What changes improve a nanobody against a DUF1330 domain protein?

The target is a DUF1330 domain-containing protein from Maritimibacter.

Target sequence: MGYEIEMRLWVRPGEDAGFQDYGSRTVAIMARHGARLLDVARPDAVNGPQEILRLRFPSQEAFGAYREDPALAALSDLRARVVKKTEVTA

Starting nanobody, numbered sequentially along the chain shown: QVQLQESGGGLVQAGGSLRLSCAASGYIYAILETGWYRQAPGKEREFVAAIQLGGSTDYADSVKGRFTISRDNAKNTVYLQMNSLKPEDTAVYYCAAETIFGDKRFYWGQGTQVTVSS

The two are predicted to dock like this:
Amino acid sequence: MGYEIEMRLWVRPGEDAGFQDYGSRTVAIMARHGARLLDVARPDAVNGPQEILRLRFPSQEAFGAYREDPALAALSDLRARVVKKTEVTA
Amino acid sequence: QVQLQESGGGLVQAGGSLRLSCAASGYIYAILETGWYRQAPGKEREFVAAIQLGGSTDYADSVKGRFTISRDNAKNTVYLQMNSLKPEDTAVYYCAAETIFGDKRFYWGQGTQVTVSS
């Protein structure tokens, strides 16, 4: 069944455009590691996450390789500018 | 999950130019590649051009040097600039997006007619 994770993201105020850029770049990296997007939600909660993703990687090892991809690390400054908080559960 | 809307088609004389637009909506972060395909009556749908998220482009040999694909990220729109048009370019042009979605990876627009008169 693969390795499923849920990712919850809080976006910094005023950074919606930058978050779109960040999101698109990370989706491309996830795809290189075989990930598929199972569901996406954008809750309308004031203090909750602005986006919730359910993802499936082929394996836990593939998810690990994704986390260590240098292309993801290269996005750290952009991520810090646009993402307030991230929660990941498996 | 993703919707694509083409525009900009029409009737043009040979040697003329048109610019097609493909506006994306929905969960557009999922899009990995956007491209153009075309289908003339009685023929198979064929690849025209594509642009990947990172900006890499690819073109069919029959359109290289005449067509240019580009993207405006602020408008979530991909363009196909078609120059030096020939009657054999006459077709319905379809926008297509490849996505990361697990259940439906490819999304298509409804198409826009391009007719090139001699």

The structures and the binding changes described here are both outputs of computational models; none of them has been measured in an experiment.

1. Trial 1 makes the change L53V in CDR2 of the starting nanobody. The change is predicted to boost binding, so V53 is carried into the parent sequence. Leu53 of the binder rests against Ser24, on a helix of the target, and Val53 rests against the same serine. Both side chains are nonpolar, and valine is the smaller. The listed contact is the same before and after, so it does not explain the gain.

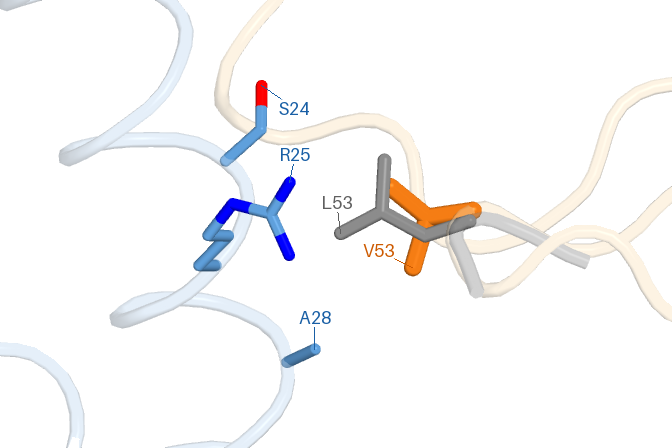
Close-up of L53V, with the old side chain in gray, the new one in orange, and the target's Ser24, Arg25 and Ala28 in blue. The close-ups each come from a single predicted structure, whose polar contacts are dashed; the text goes by what most predictions agree on, which may be fewer bonds.

2. Trial 2 pairs two changes, L32M in CDR1 and F101E in CDR3. Together they are predicted to be severely damaging, and the parent sequence stays as it was. In the parent, Leu32 sits against Val27 and Ala31 on the target's helix, while Phe101 covers Leu37 on a neighboring strand. With both changes in place, the model no longer settles on a reliable placement of the binder, so there are no new contacts to compare. A negative charge facing a leucine is a plausible cause, but this trial cannot separate the two changes.

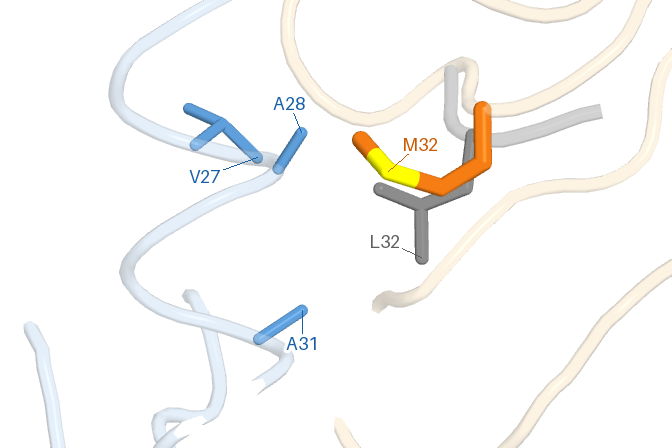
Close-up of L32M, with the target's Val27, Ala28 and Ala31.

3. Trial 3 tests F101L alone in CDR3. Predicted affinity decreases sharply, and Phe101 stays. This residue's contact in the parent is with Leu37 of the target. Leucine is also nonpolar, yet the model cannot place this variant with confidence either. Since greasiness is kept and the aromatic ring is lost, the likely inference is that the ring itself matters here.

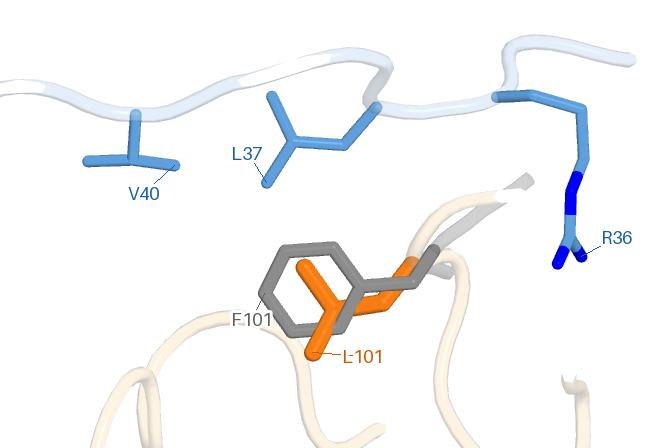
Close-up of F101L, with the target's Arg36, Leu37 and Val40.

4. Trial 4 combines Y29T in CDR1 with I100Q in CDR3. The modelled interaction gets weaker, and neither change is kept. Tyr29 of the parent touches Phe19, Gln20, Gly23 and Glu51 of the target; Thr29 keeps only Gly23. Ile100 lies among Val27, Met30, Ala31, Ala35 and Leu37. Gln100 loses Met30 and Ala31, though its side chain gains a hydrogen bond to the backbone of Ala35 and its own backbone gains one to Arg36. The shared backbone hydrogen bond with Leu37 survives. The new polar contacts do not appear to make up for the lost packing, but the share owed to each change is unknown.

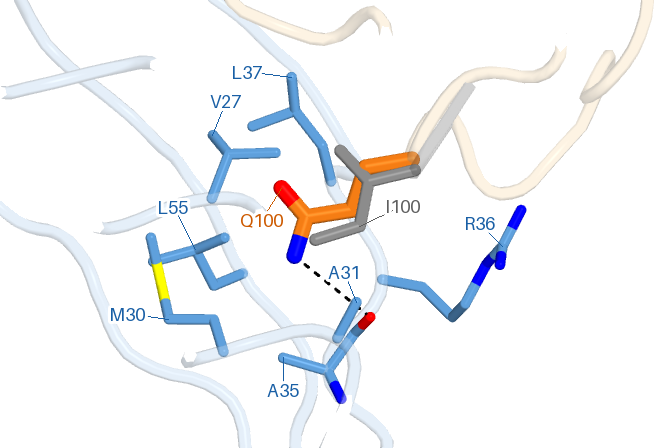
Close-up of I100Q, with the target's Val27, Met30, Ala31, Ala35, Arg36, Leu37 and Leu55.

5. Trial 5 makes the change A30L in CDR1. It is predicted to diminish binding, so Ala30 remains. Ala30 only grazes Val27 and Leu37 of the target, whereas Leu30 sits firmly against Leu37. That gain comes with a rearrangement next door: the binder's Tyr27 loses its contacts with Leu37 and Glu51, including a hydrogen bond to Glu51. Tyr29 picks up a hydrogen bond to Glu51 and touches Ser24 and Arg42. A reasonable inference is that the bulkier leucine crowds Tyr27 out of its place.

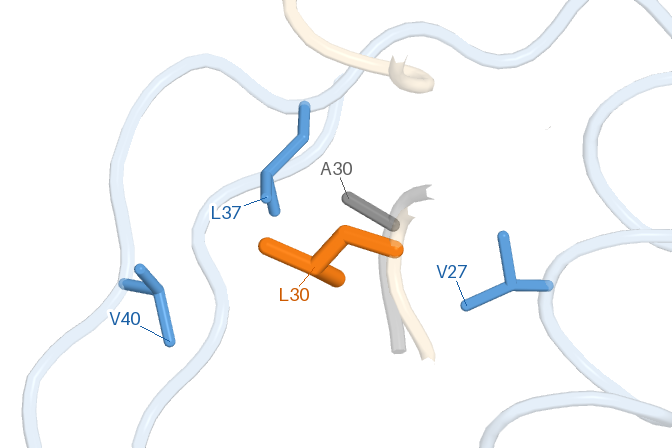
Close-up of A30L, with the target's Val27, Leu37 and Val40.

6. Trial 6 brings together I28P in CDR1 and F101P in CDR3. The modelled interface deteriorates badly, and the parent sequence is unchanged. Ile28 touches the target's Gln20, and Phe101 again covers Leu37. The model finds no dependable placement for the double variant. Proline restricts the backbone and has no aromatic ring, so either substitution could disturb its loop; the trial does not show which one does the harm.

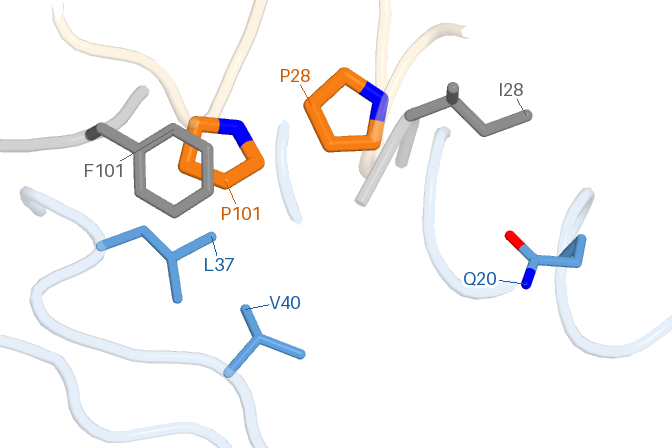
Close-up of F101P and I28P, with the target's Gln20, Leu37 and Val40.

7. Trial 7 makes the change Y29R in CDR1. Predicted affinity increases, and R29 joins V53 in the parent sequence. Tyr29 contacts Phe19, Gln20, Gly23 and Glu51 of the target. Arg29 keeps the first three, adds a hydrogen bond to Gln20 and forms a salt bridge with Glu51. There are costs: it lies near the like-charged Arg42, and the binder's Asn76 gives up its own hydrogen bond to Gln20. The likely benefit is the pairing of a positive side chain with the negative Glu51.

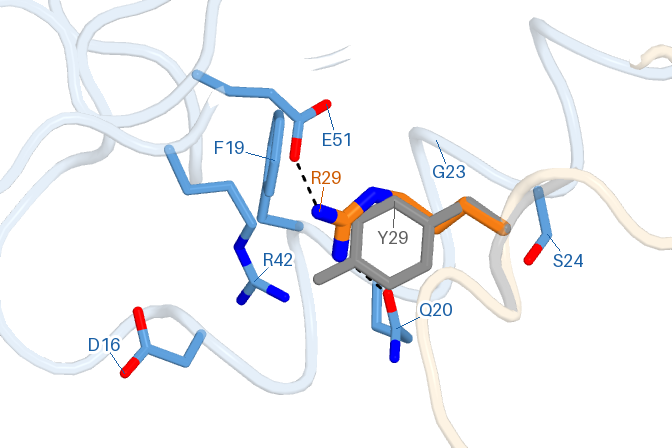
Close-up of Y29R, with the target's Asp16, Phe19, Gln20, Gly23, Ser24, Arg42 and Glu51.

8. Trial 8 joins L32N in CDR1 with F101H in CDR3. The pair is predicted to be highly damaging, and both parent residues stay. Leu32 now touches Val27, Ala28 and Ala31 of the target, a nonpolar patch, and Phe101 still sits on Leu37. No trustworthy arrangement emerges for the variant. Both replacements are more polar than the residues they replace, which probably suits these surroundings poorly, but their effects cannot be told apart.

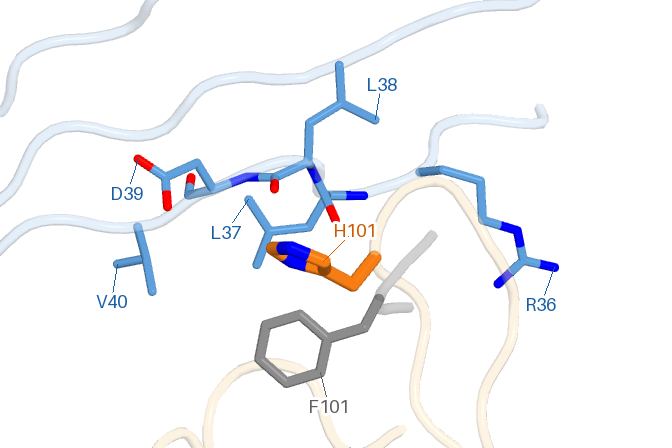
Close-up of F101H, with the variant laid onto the earlier design's pose and the target's Arg36, Leu37, Leu38, Asp39 and Val40 shown.

9. Trial 9 returns to CDR3 with F101Y by itself. Binding is predicted to hold about level, so the change is tolerated but not carried forward. Phe101 and Tyr101 both lie against Leu37 of the target. Tyrosine keeps the aromatic ring and adds a hydroxyl group, and no new contact is seen for that group. The preserved ring contact is the likely reason that little changes.

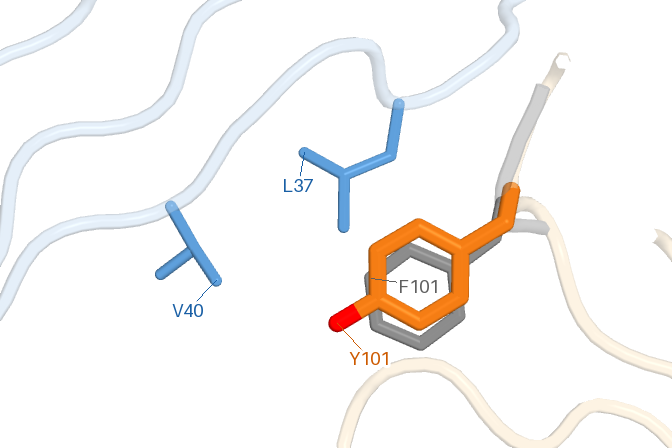
Close-up of F101Y, with the target's Leu37 and Val40.

10. Trial 10 makes the change R29H in CDR1. The modelled interaction gets weaker, and Arg29 is retained. Arg29 reaches Phe19, Gln20 and Gly23 of the target, hydrogen-bonds to Gln20 and pairs with Glu51. His29 touches only Phe19 and Gln20, although the binder's Asn76 regains a hydrogen bond to Gln20. Histidine is shorter and less reliably charged than arginine, so the lost salt bridge to Glu51 probably accounts for much of the drop.

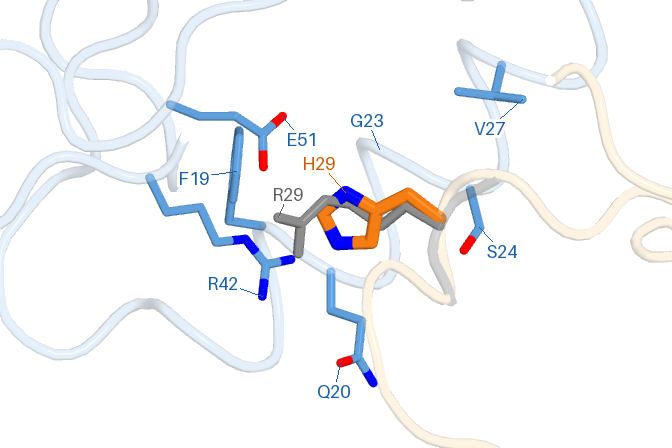
Close-up of R29H, with the target's Phe19, Gln20, Gly23, Ser24, Val27, Arg42 and Glu51.

11. Trial 11 tests L32D alone in CDR1. It is predicted to be severely damaging, and Leu32 stays in the parent sequence. Leu32 sits against Val27, Ala28 and Ala31, all nonpolar residues on the target's helix. Once aspartate replaces it, the model has no convincing placement to offer. A negative charge has no evident partner among those three residues, which is the probable reason.

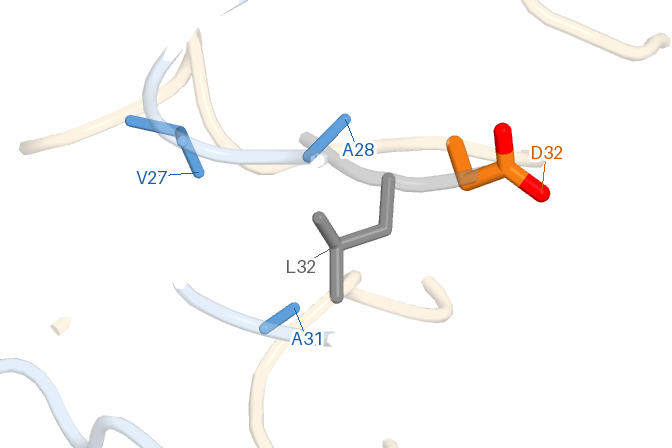
Close-up of L32D, with the target's Val27, Ala28 and Ala31.

12. Trial 12 makes the change I100S in CDR3. Predicted affinity falls steeply, and Ile100 is kept. Its side chain packs among Val27, Met30, Ala31, Ala35 and Leu37 of the target. Ser100 loses all of that packing. What remains is made by the backbone: the hydrogen bond with Leu37, plus a new one to Arg36. Serine is small and polar, so it likely leaves this greasy pocket unfilled, and the backbone bonds do not compensate.

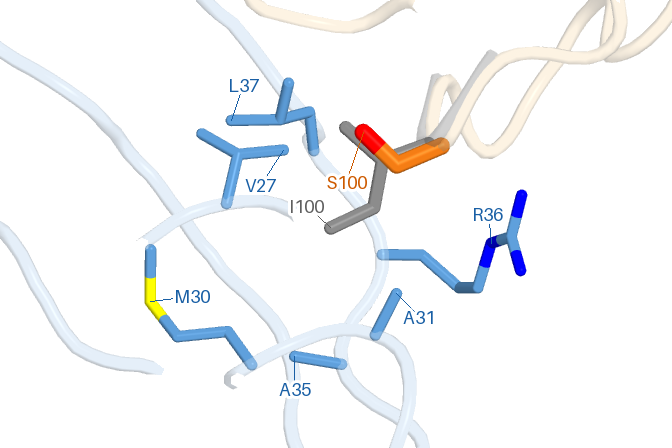
Close-up of I100S, with the target's Val27, Met30, Ala31, Ala35, Arg36 and Leu37.

13. Trial 13 tries I100L at the same CDR3 position. It is predicted to diminish binding, though less drastically than serine did, and the parent sequence stands. Leu100 keeps every target contact of Ile100 and adds Arg36, including a backbone hydrogen bond to it. Elsewhere, the binder's Arg29 loses its hydrogen bond to Gln20, and Leu32 no longer touches Ala28. Leucine and isoleucine are equally greasy but differ in shape, so fit may matter; the contacts at position 100 itself do not explain the loss.

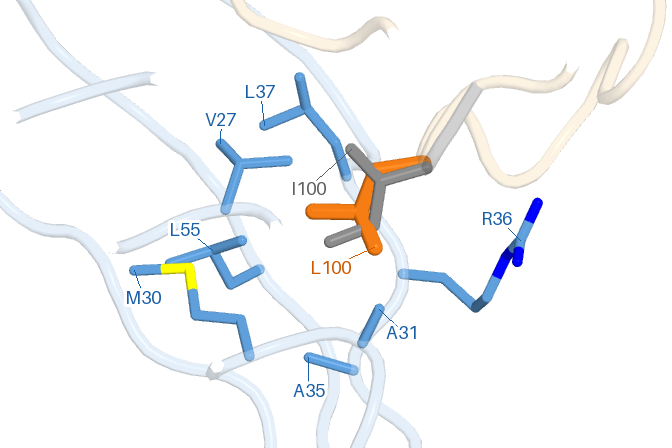
Close-up of I100L, with the target's Val27, Met30, Ala31, Ala35, Arg36, Leu37 and Leu55.

14. Trial 14 makes the change I28V in CDR1. The modelled interaction is essentially unchanged, and Ile28 remains. Ile28 rests on Gln20 of the target, and the slightly shorter Val28 only just reaches it. Both side chains are nonpolar. The weakened contact seems to cost little, which suggests that this position contributes modestly.

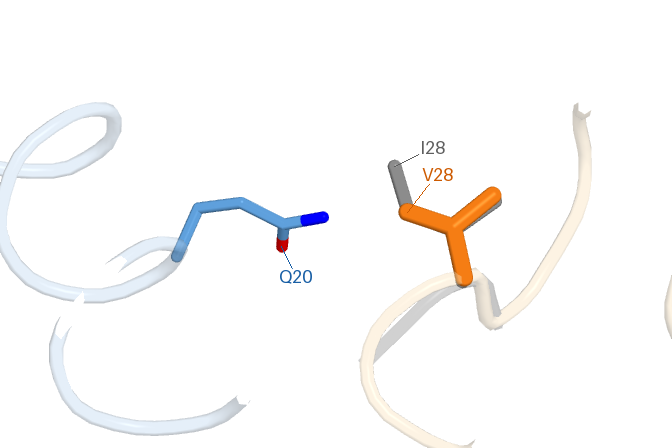
Close-up of I28V, with the target's Gln20.

15. Trial 15 couples Y27F in CDR1 with F101E in CDR3. The modelled interface deteriorates severely, and neither change is kept. Tyr27 touches Leu37, Val40 and Glu51 of the target and hydrogen-bonds to Glu51; Phe27, lacking the hydroxyl, touches Gln20, Val40 and Arg42 instead. Glu101 loses Leu37 and only skims Asp39, Val40 and Arg42. The whole binder shifts on the target, and Arg29 loses its packing on Phe19 and Gln20. Losing the aromatic ring at 101 is a likely contributor, but the two changes are not separated.

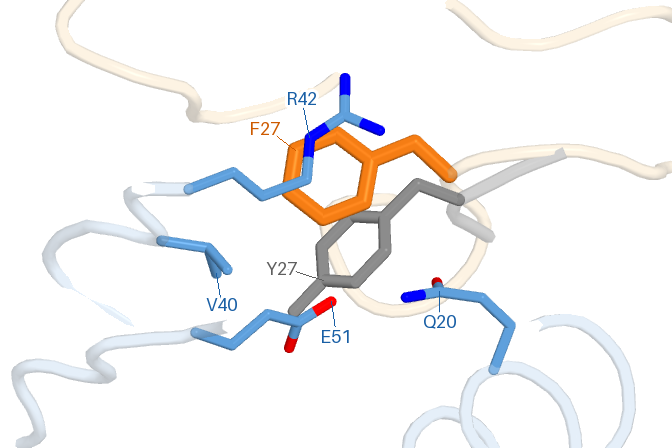
Close-up of Y27F, with the old binder laid onto the new pose and the target's Gln20, Val40, Arg42 and Glu51 shown.

16. Trial 16 makes the change L32R in CDR1. Binding is predicted to drop heavily, so Leu32 holds its place. Of the leucine's contacts with Val27, Ala28 and Ala31 of the target, Arg32 keeps only Ala28. Nearby, Ile28 loses Gln20, Arg29 loses Phe19 and Val53 loses Ser24. A long, positively charged side chain is probably a poor match for this small nonpolar patch, just as the negative aspartate appeared to be.

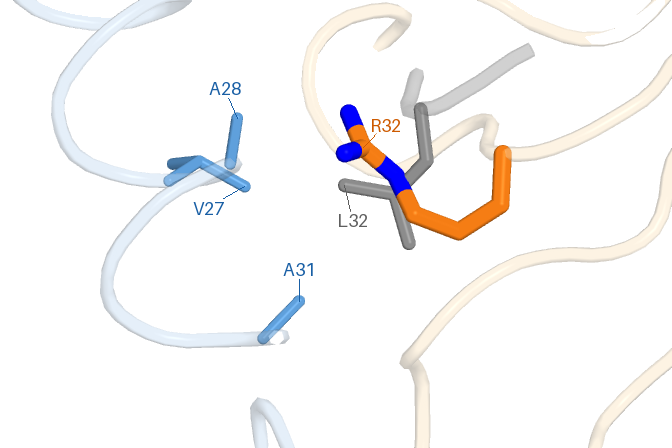
Close-up of L32R, with the target's Val27, Ala28 and Ala31.

17. Trial 17 combines G54D in CDR2 with G102E in CDR3. Together they are predicted to be advantageous, and both D54 and E102 enter the parent sequence. Neither Gly54 nor Asp54 makes a steady contact with the target. Gly102 offers only a backbone hydrogen bond with Leu37. Glu102 keeps that bond, packs against Arg36 and Leu38, and forms a salt bridge with Arg56, while Ile100 loses its contact with Met30. The new pairing of opposite charges is the likelier source of the gain, but G102E was not tried alone.

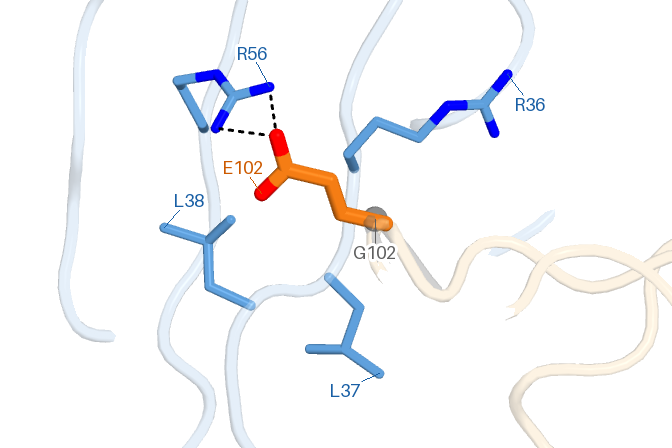
Close-up of G102E, with the target's Arg36, Leu37, Leu38 and Arg56.

18. Trial 18 makes the change G26A in CDR1. Predicted affinity decreases, and Gly26 stays. Neither glycine nor alanine touches the target here. The differences lie elsewhere: the binder's Arg29 loses its hydrogen bond to Gln20, while Phe101 gains contact with Val40. Alanine restricts the backbone more than glycine does, so a small adjustment of the loop is possible, but the contacts do not settle the matter.

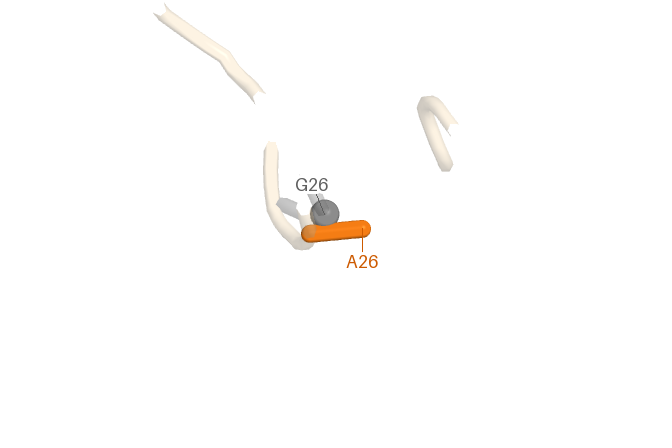
Close-up of G26A, where no target residue is close enough to be drawn.

The best design is therefore the parent sequence left after trial 17, which carries L53V, Y29R, G54D and G102E. Its binding is predicted to be far stronger than that of the starting nanobody.

Final sequence: QVQLQESGGGLVQAGGSLRLSCAASGYIRAILETGWYRQAPGKEREFVAAIQVDGSTDYADSVKGRFTISRDNAKNTVYLQMNSLKPEDTAVYYCAAETIFEDKRFYWGQGTQVTVSS

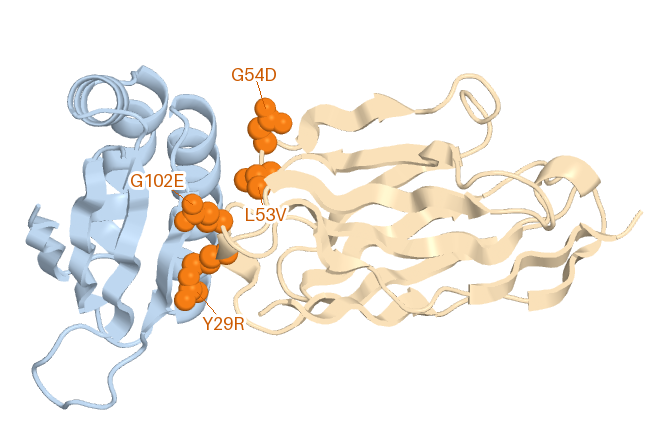
The whole final complex, with the target in pale blue, the binder in pale orange, and the side chains that differ from the start as orange spheres.

What does this target want from a binder? The predictions favor a greasy core with charged residues around it. At position 32, keep leucine against the target's Val27 and Ala31; aspartate and arginine are each predicted to be very costly there. At position 100, keep isoleucine. Serine is predicted to be much worse and even leucine is worse, so a nonpolar side chain alone is not enough. Glutamine also did poorly, though only alongside Y29T. Position 101 favors an aromatic ring over Leu37: phenylalanine and tyrosine look equivalent, while leucine fails. Glutamate, proline and histidine appeared there only in losing pairs.

For charge, the predictions favor arginine at position 29, facing Glu51, over both tyrosine and histidine. Glutamate at 102, facing Arg56, looks promising, but its gain is shared with G54D. Tyr27 also bonds to Glu51 and is worth keeping, although its replacement was tested only together with F101E. Valine is favored over leucine at 53, and position 28 accepts isoleucine or valine. Finally, avoid adding bulk at 30 or replacing the glycine at 26: both changes are predicted to weaken binding, even though one of them gains a contact and the other never touches the target.